Our target was the bacterial small ribosomal subunit protein bS18.

Its sequence: MTTANTNETAAAAAAKNRRNKKKKRVCAFCADNIDRIDYKDVARLRKYITERGKILPRRITGNCARHQRQLTKAIKRARQIALLPYTVE

The starting antibody Fv, with VH and VL each numbered sequentially: VH: QVQLVQSGAEVKKPGSSVKVSCKASGGNFRGDAIHWVRQAPGQGLEWMGIIAILVGSSYYNQRFKGRVTITADESTSTAYMELSSLRSEDTAVYYCARTDIEDDSGLYIDVWGQGTLVTVSS VL: DIVMTQTPLSLSVTPGQPASISCRSSQSLVDDDGDNQLHWYLQKPGQSPQLLIYEASNRFSGVPDRFSGSGSGTDFTLKISRVEAEDVGVYYCMQSVKMPRTFGQGTKLEIK

The two are predicted to dock like this:
């Protein structure tokens, strides 16, 4: 029992160390285990839009490419049904 | 089955305002976006604006430039369109119509109200 | 605004004959998912519009299979394989890819 738990903990620690070296670009959606971004989740999407309604770029969000594409699509769809505002000057 | 039932016909004078109601039944009103579309006699369809019930936010066709206001009351499952500073050119049948936001298949209108005739005359 | 142009504006058809209506847009109607956000409606005399075809080619529930839609991008067609008396009315295309939503001018279908 103890030996098996120690081995799994050691393997988990090694995997965690490799992930820690990439933490500066940790995607919030990956961290929350979100597979698909729901365009109806307005409160979450609004966090990625500036006060002027612009979508925040990856360099600001830190999201992975997959989730950033999903996020952009979700925000654009939400705009088309009036769930989110368009960009203002 | 979702149904949209609109308020009755109105006769208005130029310069006044009209407020048309649209009561939804048979569905989940929070999962709807309600459009307003008008049709002048013998003419085509003109899109006026939309409200997303979930968040209460609206978007207006700039052609109406501040004259149209679209609101909703979730407690009565009713959407409203108010058009101010009425002109004779605003004589039309006004339709409410819905898009099911919970349906992931598209952004089309699938249900229409019966229409409300608004006549603007001196 | 995206301009939607329908042709013809009026169509007179003998019962049982086919009919074809064109809708052209000033900009692509393809959304970020690759879907054509183009929809067809019929307004029968004295009635509200009703949905026939959504996303260019999908027949809405309850619509007879003699109605079909095709096209992509900026060029779309609605076809009726055999026109029946109940098909009379005005046909509209509408785009939902951008705000504001815009409709074609309408095509009036009459029985000869």

Every structure here, and every effect on binding, was a computed prediction rather than a measurement.

## VL position 98

The VL p.Lys98Tyr variant was predicted to bind about as well as the starting design, which remained our reference. In CDR-L3, the lysine's backbone had hydrogen-bonded to target Gln80. The tyrosine made no lasting contact, suggesting that this bond was dispensable.

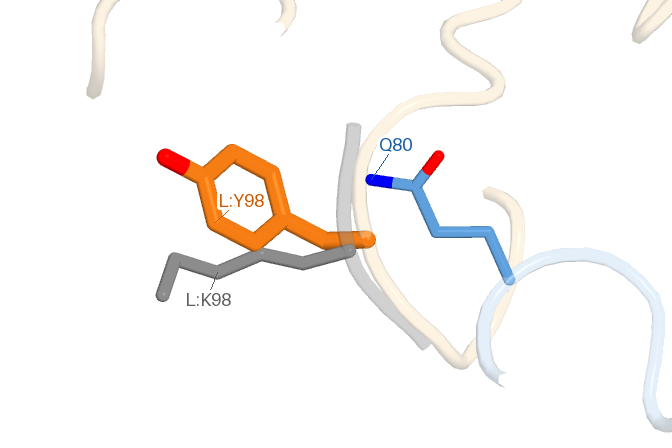
Here is VL p.Lys98Tyr beside target Gln80, with the old side chain gray, the new one orange and the target blue. Throughout, dashed lines are the polar contacts of just the one model drawn; the description keeps to bonds found in a majority of the models.

## VH position 50

For VH p.Ile50Val, the computed verdict was neutral, so we kept isoleucine. This CDR-H2 residue had rested against target Ile81, whereas valine, one carbon shorter, only grazed target Ala82. Apparently a little packing could be spared here.

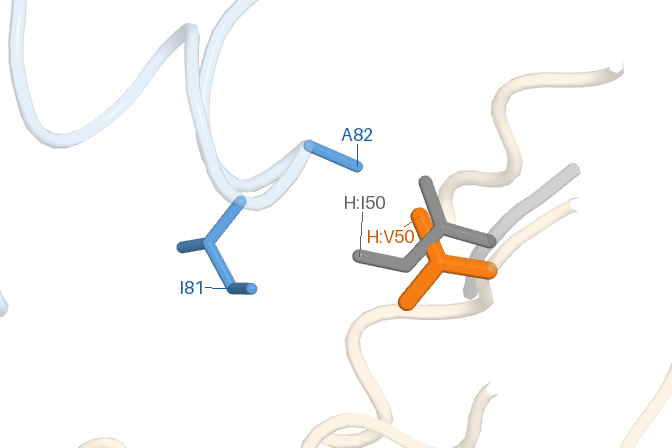
VH p.Ile50Val appears with target Ile81 and Ala82.

## VH position 54

VH p.Leu54Trp made the antibody bind worse in the prediction and was dropped. The CDR-H2 leucine had lain against target Leu83, a natural hydrophobic pairing. With tryptophan, the complex could not be modelled reliably, so crowding by the large ring was only a possible explanation.

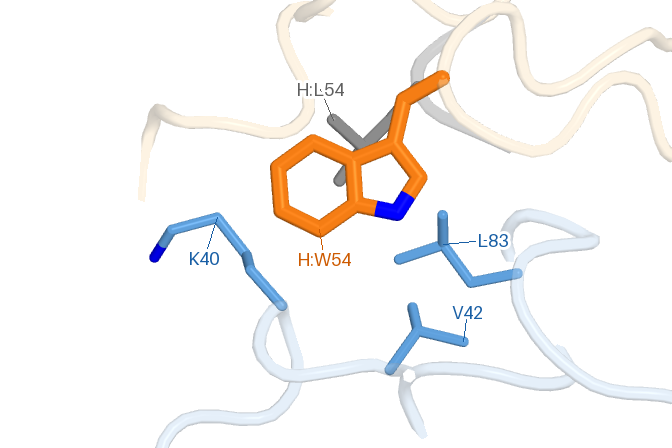
VH p.Leu54Trp is shown with target Lys40, Val42 and Leu83.

## VH position 103

When VH p.Asp103Asn went into the reference, predicted binding was essentially unchanged, and aspartate stayed. In CDR-H3, it had only brushed target Arg77. Asparagine found no steady partner, and neighbouring VH Asp104 lost its backbone hydrogen bond to that arginine, at no evident cost.

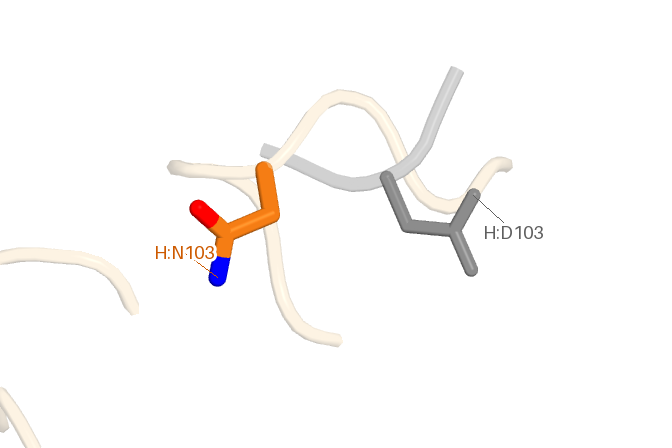
VH p.Asp103Asn has no target residue close enough to draw.

## VL position 99

According to the prediction, VL p.Met99Leu made the antibody better at holding the target, and this became the reference. The CDR-L3 methionine had leaned on target Gln80 and Tyr86. Leucine kept those contacts, reached target Ala82 and added a backbone hydrogen bond to target Tyr86, although VL Lys98 lost its bond to target Gln80. Why might swapping similar residues matter? The branched side chain may have seated the loop more snugly.

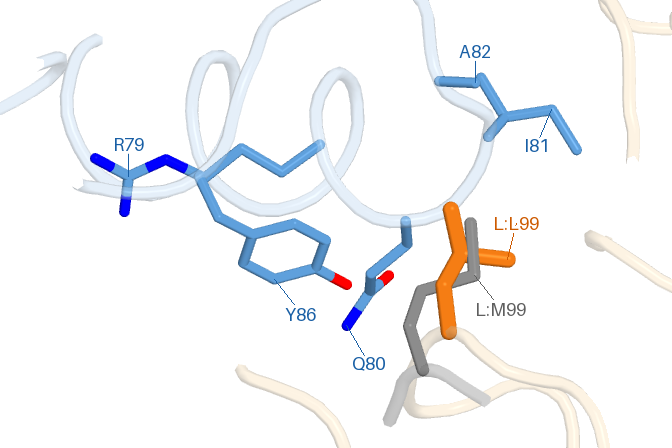
VL p.Met99Leu sits among target Arg79, Gln80, Ile81, Ala82 and Tyr86.

## VL position 101

The VL p.Arg101Tyr variant was no different in predicted binding, so the reference stood. At this CDR-L3 position, both residues hydrogen-bonded to the backbone of target Gln80, though in the variant VL Asp32 lost its packing against target Lys73. The arginine's positive charge seemed unnecessary.

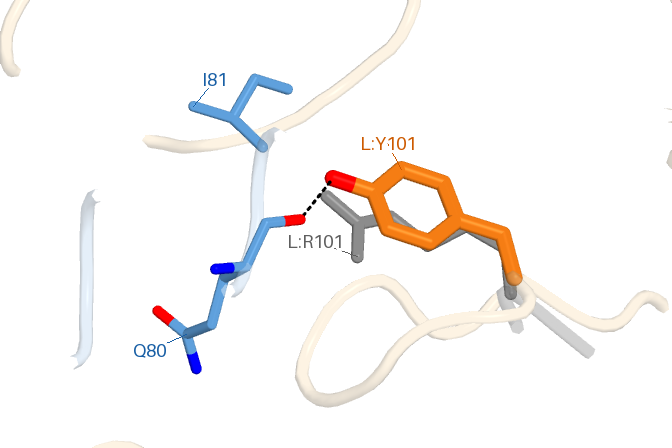
Here we see VL p.Arg101Tyr with target Gln80 and Ile81.

## VH position 101

For VH p.Ile101Gln, the computed verdict was strongly destabilizing for binding, and we kept isoleucine. From CDR-H3, it had nestled against target Lys40, Ile81 and Leu83, with a backbone hydrogen bond to target Tyr39. The variant gave no trustworthy bound structure. A polar amide was probably a poor match for that largely greasy surface.

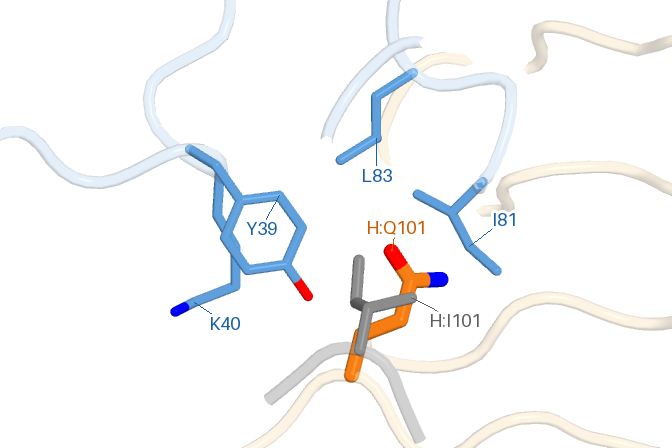
VH p.Ile101Gln is laid onto the earlier design's pose, with target Tyr39, Lys40, Ile81 and Leu83.

## Back to VH position 54

VH p.Leu54Val made the modelled antibody bind worse and was set aside. Leucine had made good contact with target Leu83, but valine scarcely reached it. Being hydrophobic was apparently not enough without the length.

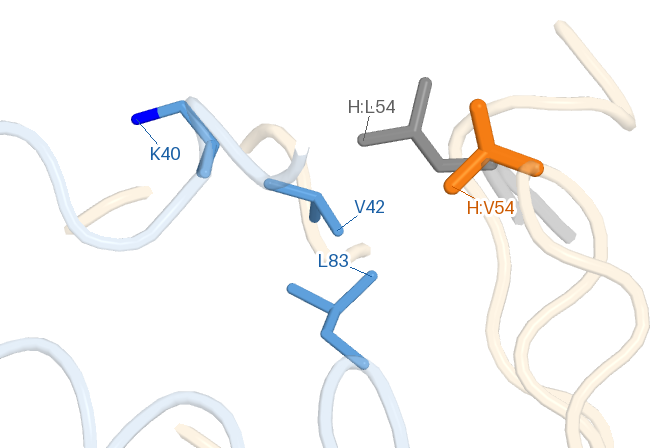
VH p.Leu54Val appears with target Lys40, Val42 and Leu83.

## VL position 31

When VL p.Asp31Asn was introduced, predicted binding improved greatly, giving us a new reference. Notice that neither residue at this CDR-L1 position held a steady contact with the target.

The changes came on the other chain. The backbones of VH Asp103 and Ser105 gained hydrogen bonds to target Arg77, and VH Leu54 met target Lys40, while VH Ile101 lost contact with target Ile81. Removing a negative charge beside VL Asp32 and Asp33 may have let the loops settle differently, but local contacts did not explain the gain.

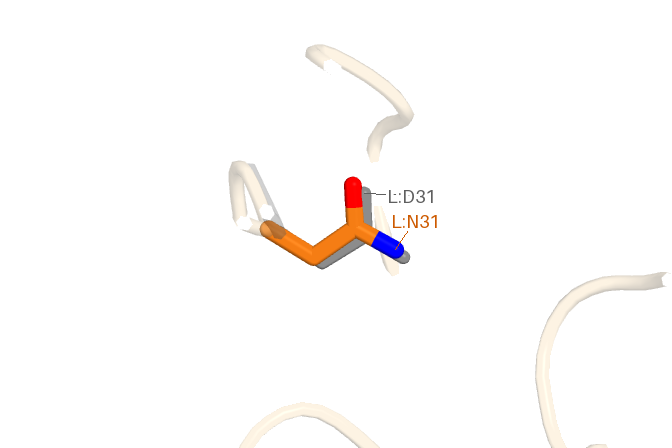
VL p.Asp31Asn is shown with no target residue near enough to draw.

## Methionine at VH position 54

The prediction had VH p.Leu54Met holding the target less well, so leucine stayed. Methionine still touched target Leu83 but gave up target Lys40. Elsewhere, VH Glu102 also lost that lysine, and VH Asp103 lost its bond to target Arg77. In return, VH Ile101 gained packing against target Tyr39 and Ile81, and VH Asp104 formed a salt bridge with target Lys40. Perhaps flexible methionine defined the fit less well than branched leucine.

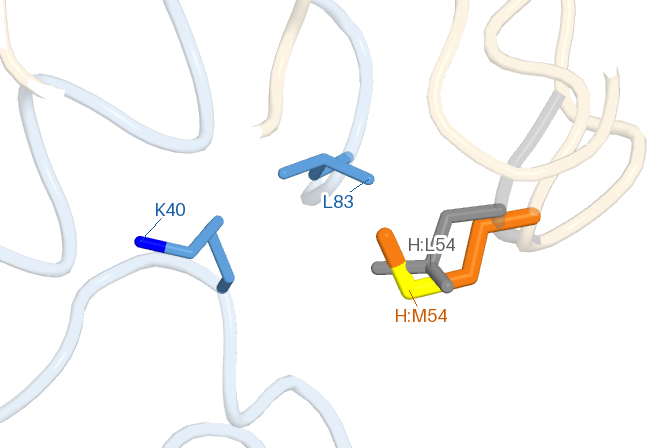
Here is VH p.Leu54Met beside target Lys40 and Leu83.

## VL position 97

The VL p.Val97Leu variant was predicted to bind much like the reference and was not kept. The CDR-L3 backbone hydrogen bond to target Gln80 survived, as a main-chain contact often can. VH Ile101 regained contact with target Ile81, without apparent benefit.

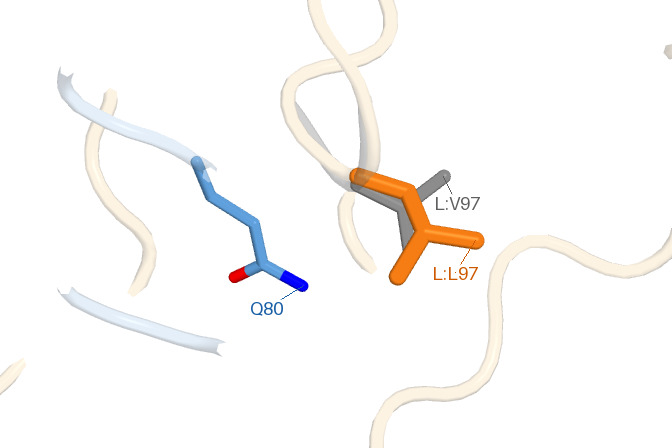
VL p.Val97Leu is drawn with target Gln80.

## Back to VL position 98

The computed verdict on VL p.Lys98Gln was neutral, and lysine remained. By now it only skimmed target Tyr86, and glutamine did the same. Together with the tyrosine variant, this suggested that the side chain contributed little.

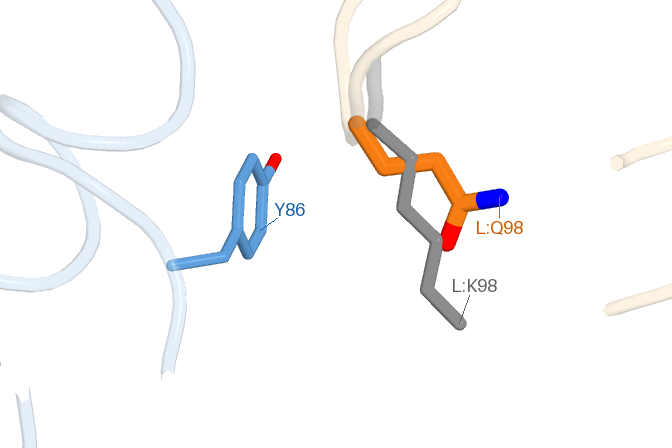
VL p.Lys98Gln appears beside target Tyr86.

## Arginine at VH position 101

VH p.Ile101Arg made predicted binding far worse and was discarded. The reference isoleucine touched target Lys40 and hydrogen-bonded through its backbone to target Tyr39. With arginine, no dependable binding arrangement emerged. A long, positive side chain was plausibly unwelcome beside that lysine.

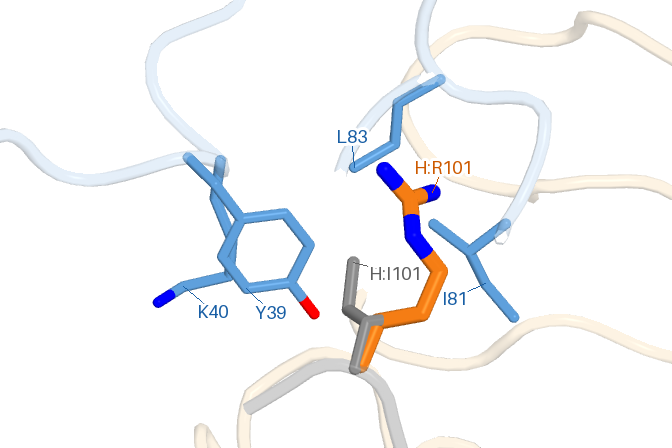
VH p.Ile101Arg is overlaid on the earlier design's pose, with target Tyr39, Lys40, Ile81 and Leu83.

## Alanine at VH position 101

When VH p.Ile101Ala went in, predicted binding weakened sharply, and the reference stood. Alanine preserved the backbone bond to target Tyr39 but lost the packing against target Lys40. From that separation, we could infer that isoleucine's nonpolar bulk mattered in its own right.

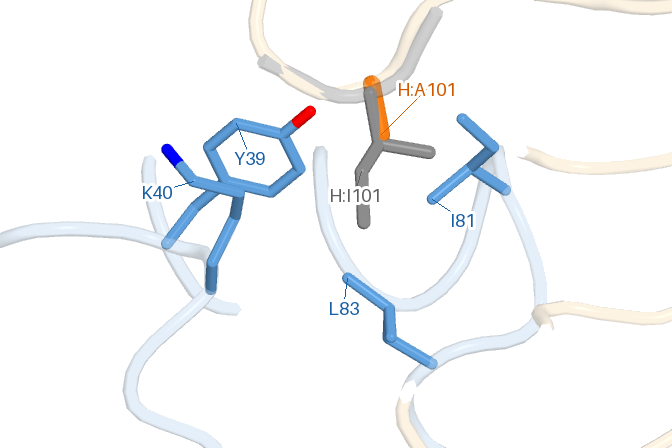
Here we see VH p.Ile101Ala with target Tyr39, Lys40, Ile81 and Leu83.

## VH position 52

According to the prediction, VH p.Ala52Ile left the antibody far worse at holding the target, so we kept alanine. Its methyl group, in CDR-H2, had tucked against target Ala82 and Leu83. The variant could not be placed with confidence, possibly because there was no room for a larger, branched residue.

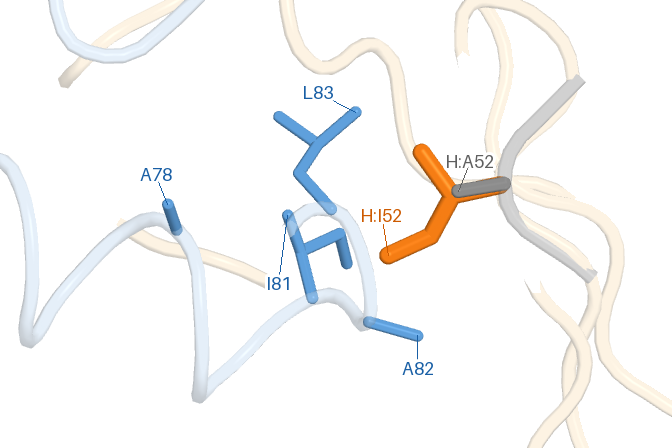
VH p.Ala52Ile is laid onto the earlier design's pose, with target Ala78, Ile81, Ala82 and Leu83.

## VH position 102

The VH p.Glu102Asn variant was a stronger predicted binder and became the reference. Both residues, in CDR-H3, lay against target Lys40. You might expect glutamate to suit a lysine better, but it had formed no salt bridge there. The shorter, neutral amide may have fitted more comfortably, though the unchanged contacts left the reason open.

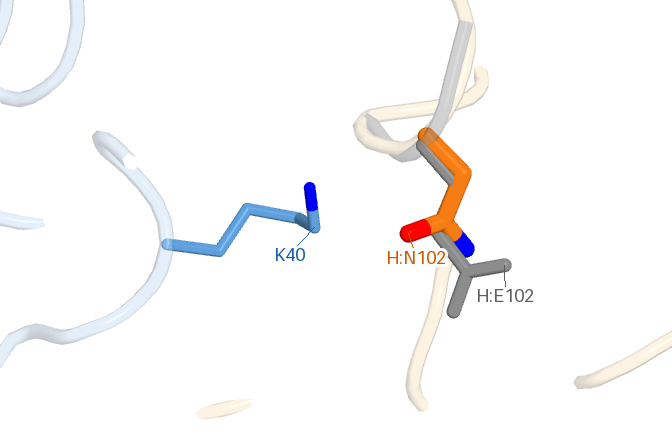
VH p.Glu102Asn is shown beside target Lys40.

## Glutamate at VH position 54

For VH p.Leu54Glu, the computed verdict was a large loss of binding, and the edit was dropped. Leucine had rested on target Leu83, while glutamate held no lasting contact, although VH Ile101 regained target Ile81. A carboxylate was presumably ill suited to this hydrophobic spot.

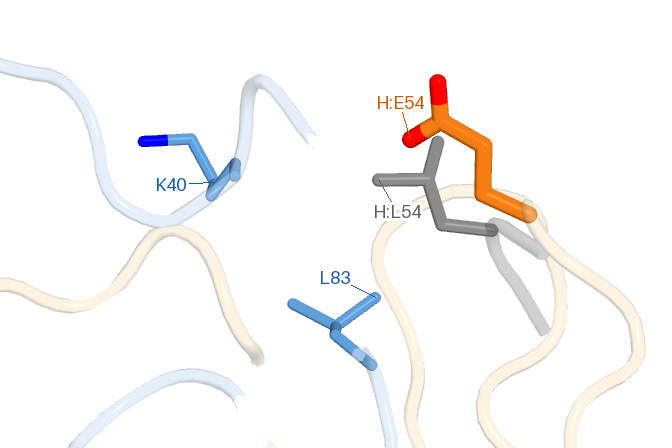
VH p.Leu54Glu appears with target Lys40 and Leu83.

## What the predictions favored

The best design carried VL p.Met99Leu, VL p.Asp31Asn and VH p.Glu102Asn. It was predicted to bind far better than the start, with a confidently modelled interface.

Its sequence: VH: QVQLVQSGAEVKKPGSSVKVSCKASGGNFRGDAIHWVRQAPGQGLEWMGIIAILVGSSYYNQRFKGRVTITADESTSTAYMELSSLRSEDTAVYYCARTDINDDSGLYIDVWGQGTLVTVSS VL: DIVMTQTPLSLSVTPGQPASISCRSSQSLVNDDGDNQLHWYLQKPGQSPQLLIYEASNRFSGVPDRFSGSGSGTDFTLKISRVEAEDVGVYYCMQSVKLPRTFGQGTKLEIK

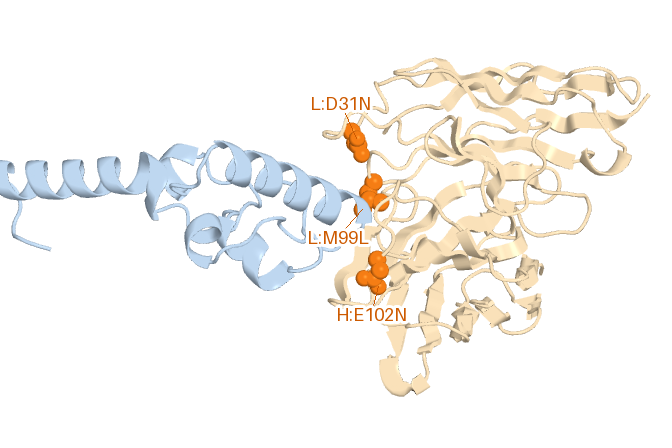
The whole final complex shows the target in pale blue, the binder in pale orange and the changed side chains as orange spheres.

So what did this target want? The predictions favored closely fitted nonpolar side chains around target Ile81, Ala82, Leu83 and nearby Lys40: small alanine at VH 52, leucine at VH 54 and isoleucine at VH 101. They also favored leucine at VL 99, against target Gln80 and Tyr86.

Around that core, CDR-H3 backbone bonds held target Tyr39 and Arg77, and CDR-L3 hydrogen-bonded to target Gln80. VL Asp32 and Asp33 formed salt bridges with target Lys76 and Lys73, respectively, though neither aspartate was edited. Neutral asparagine was preferred to an acid at VL 31 and VH 102, but made no difference at VH 103, so charge had to be judged site by site.

The things to avoid, by these predictions, were added bulk at VH 52, a change of size, shape or charge at VH 54, and a small, polar or positively charged residue at VH 101.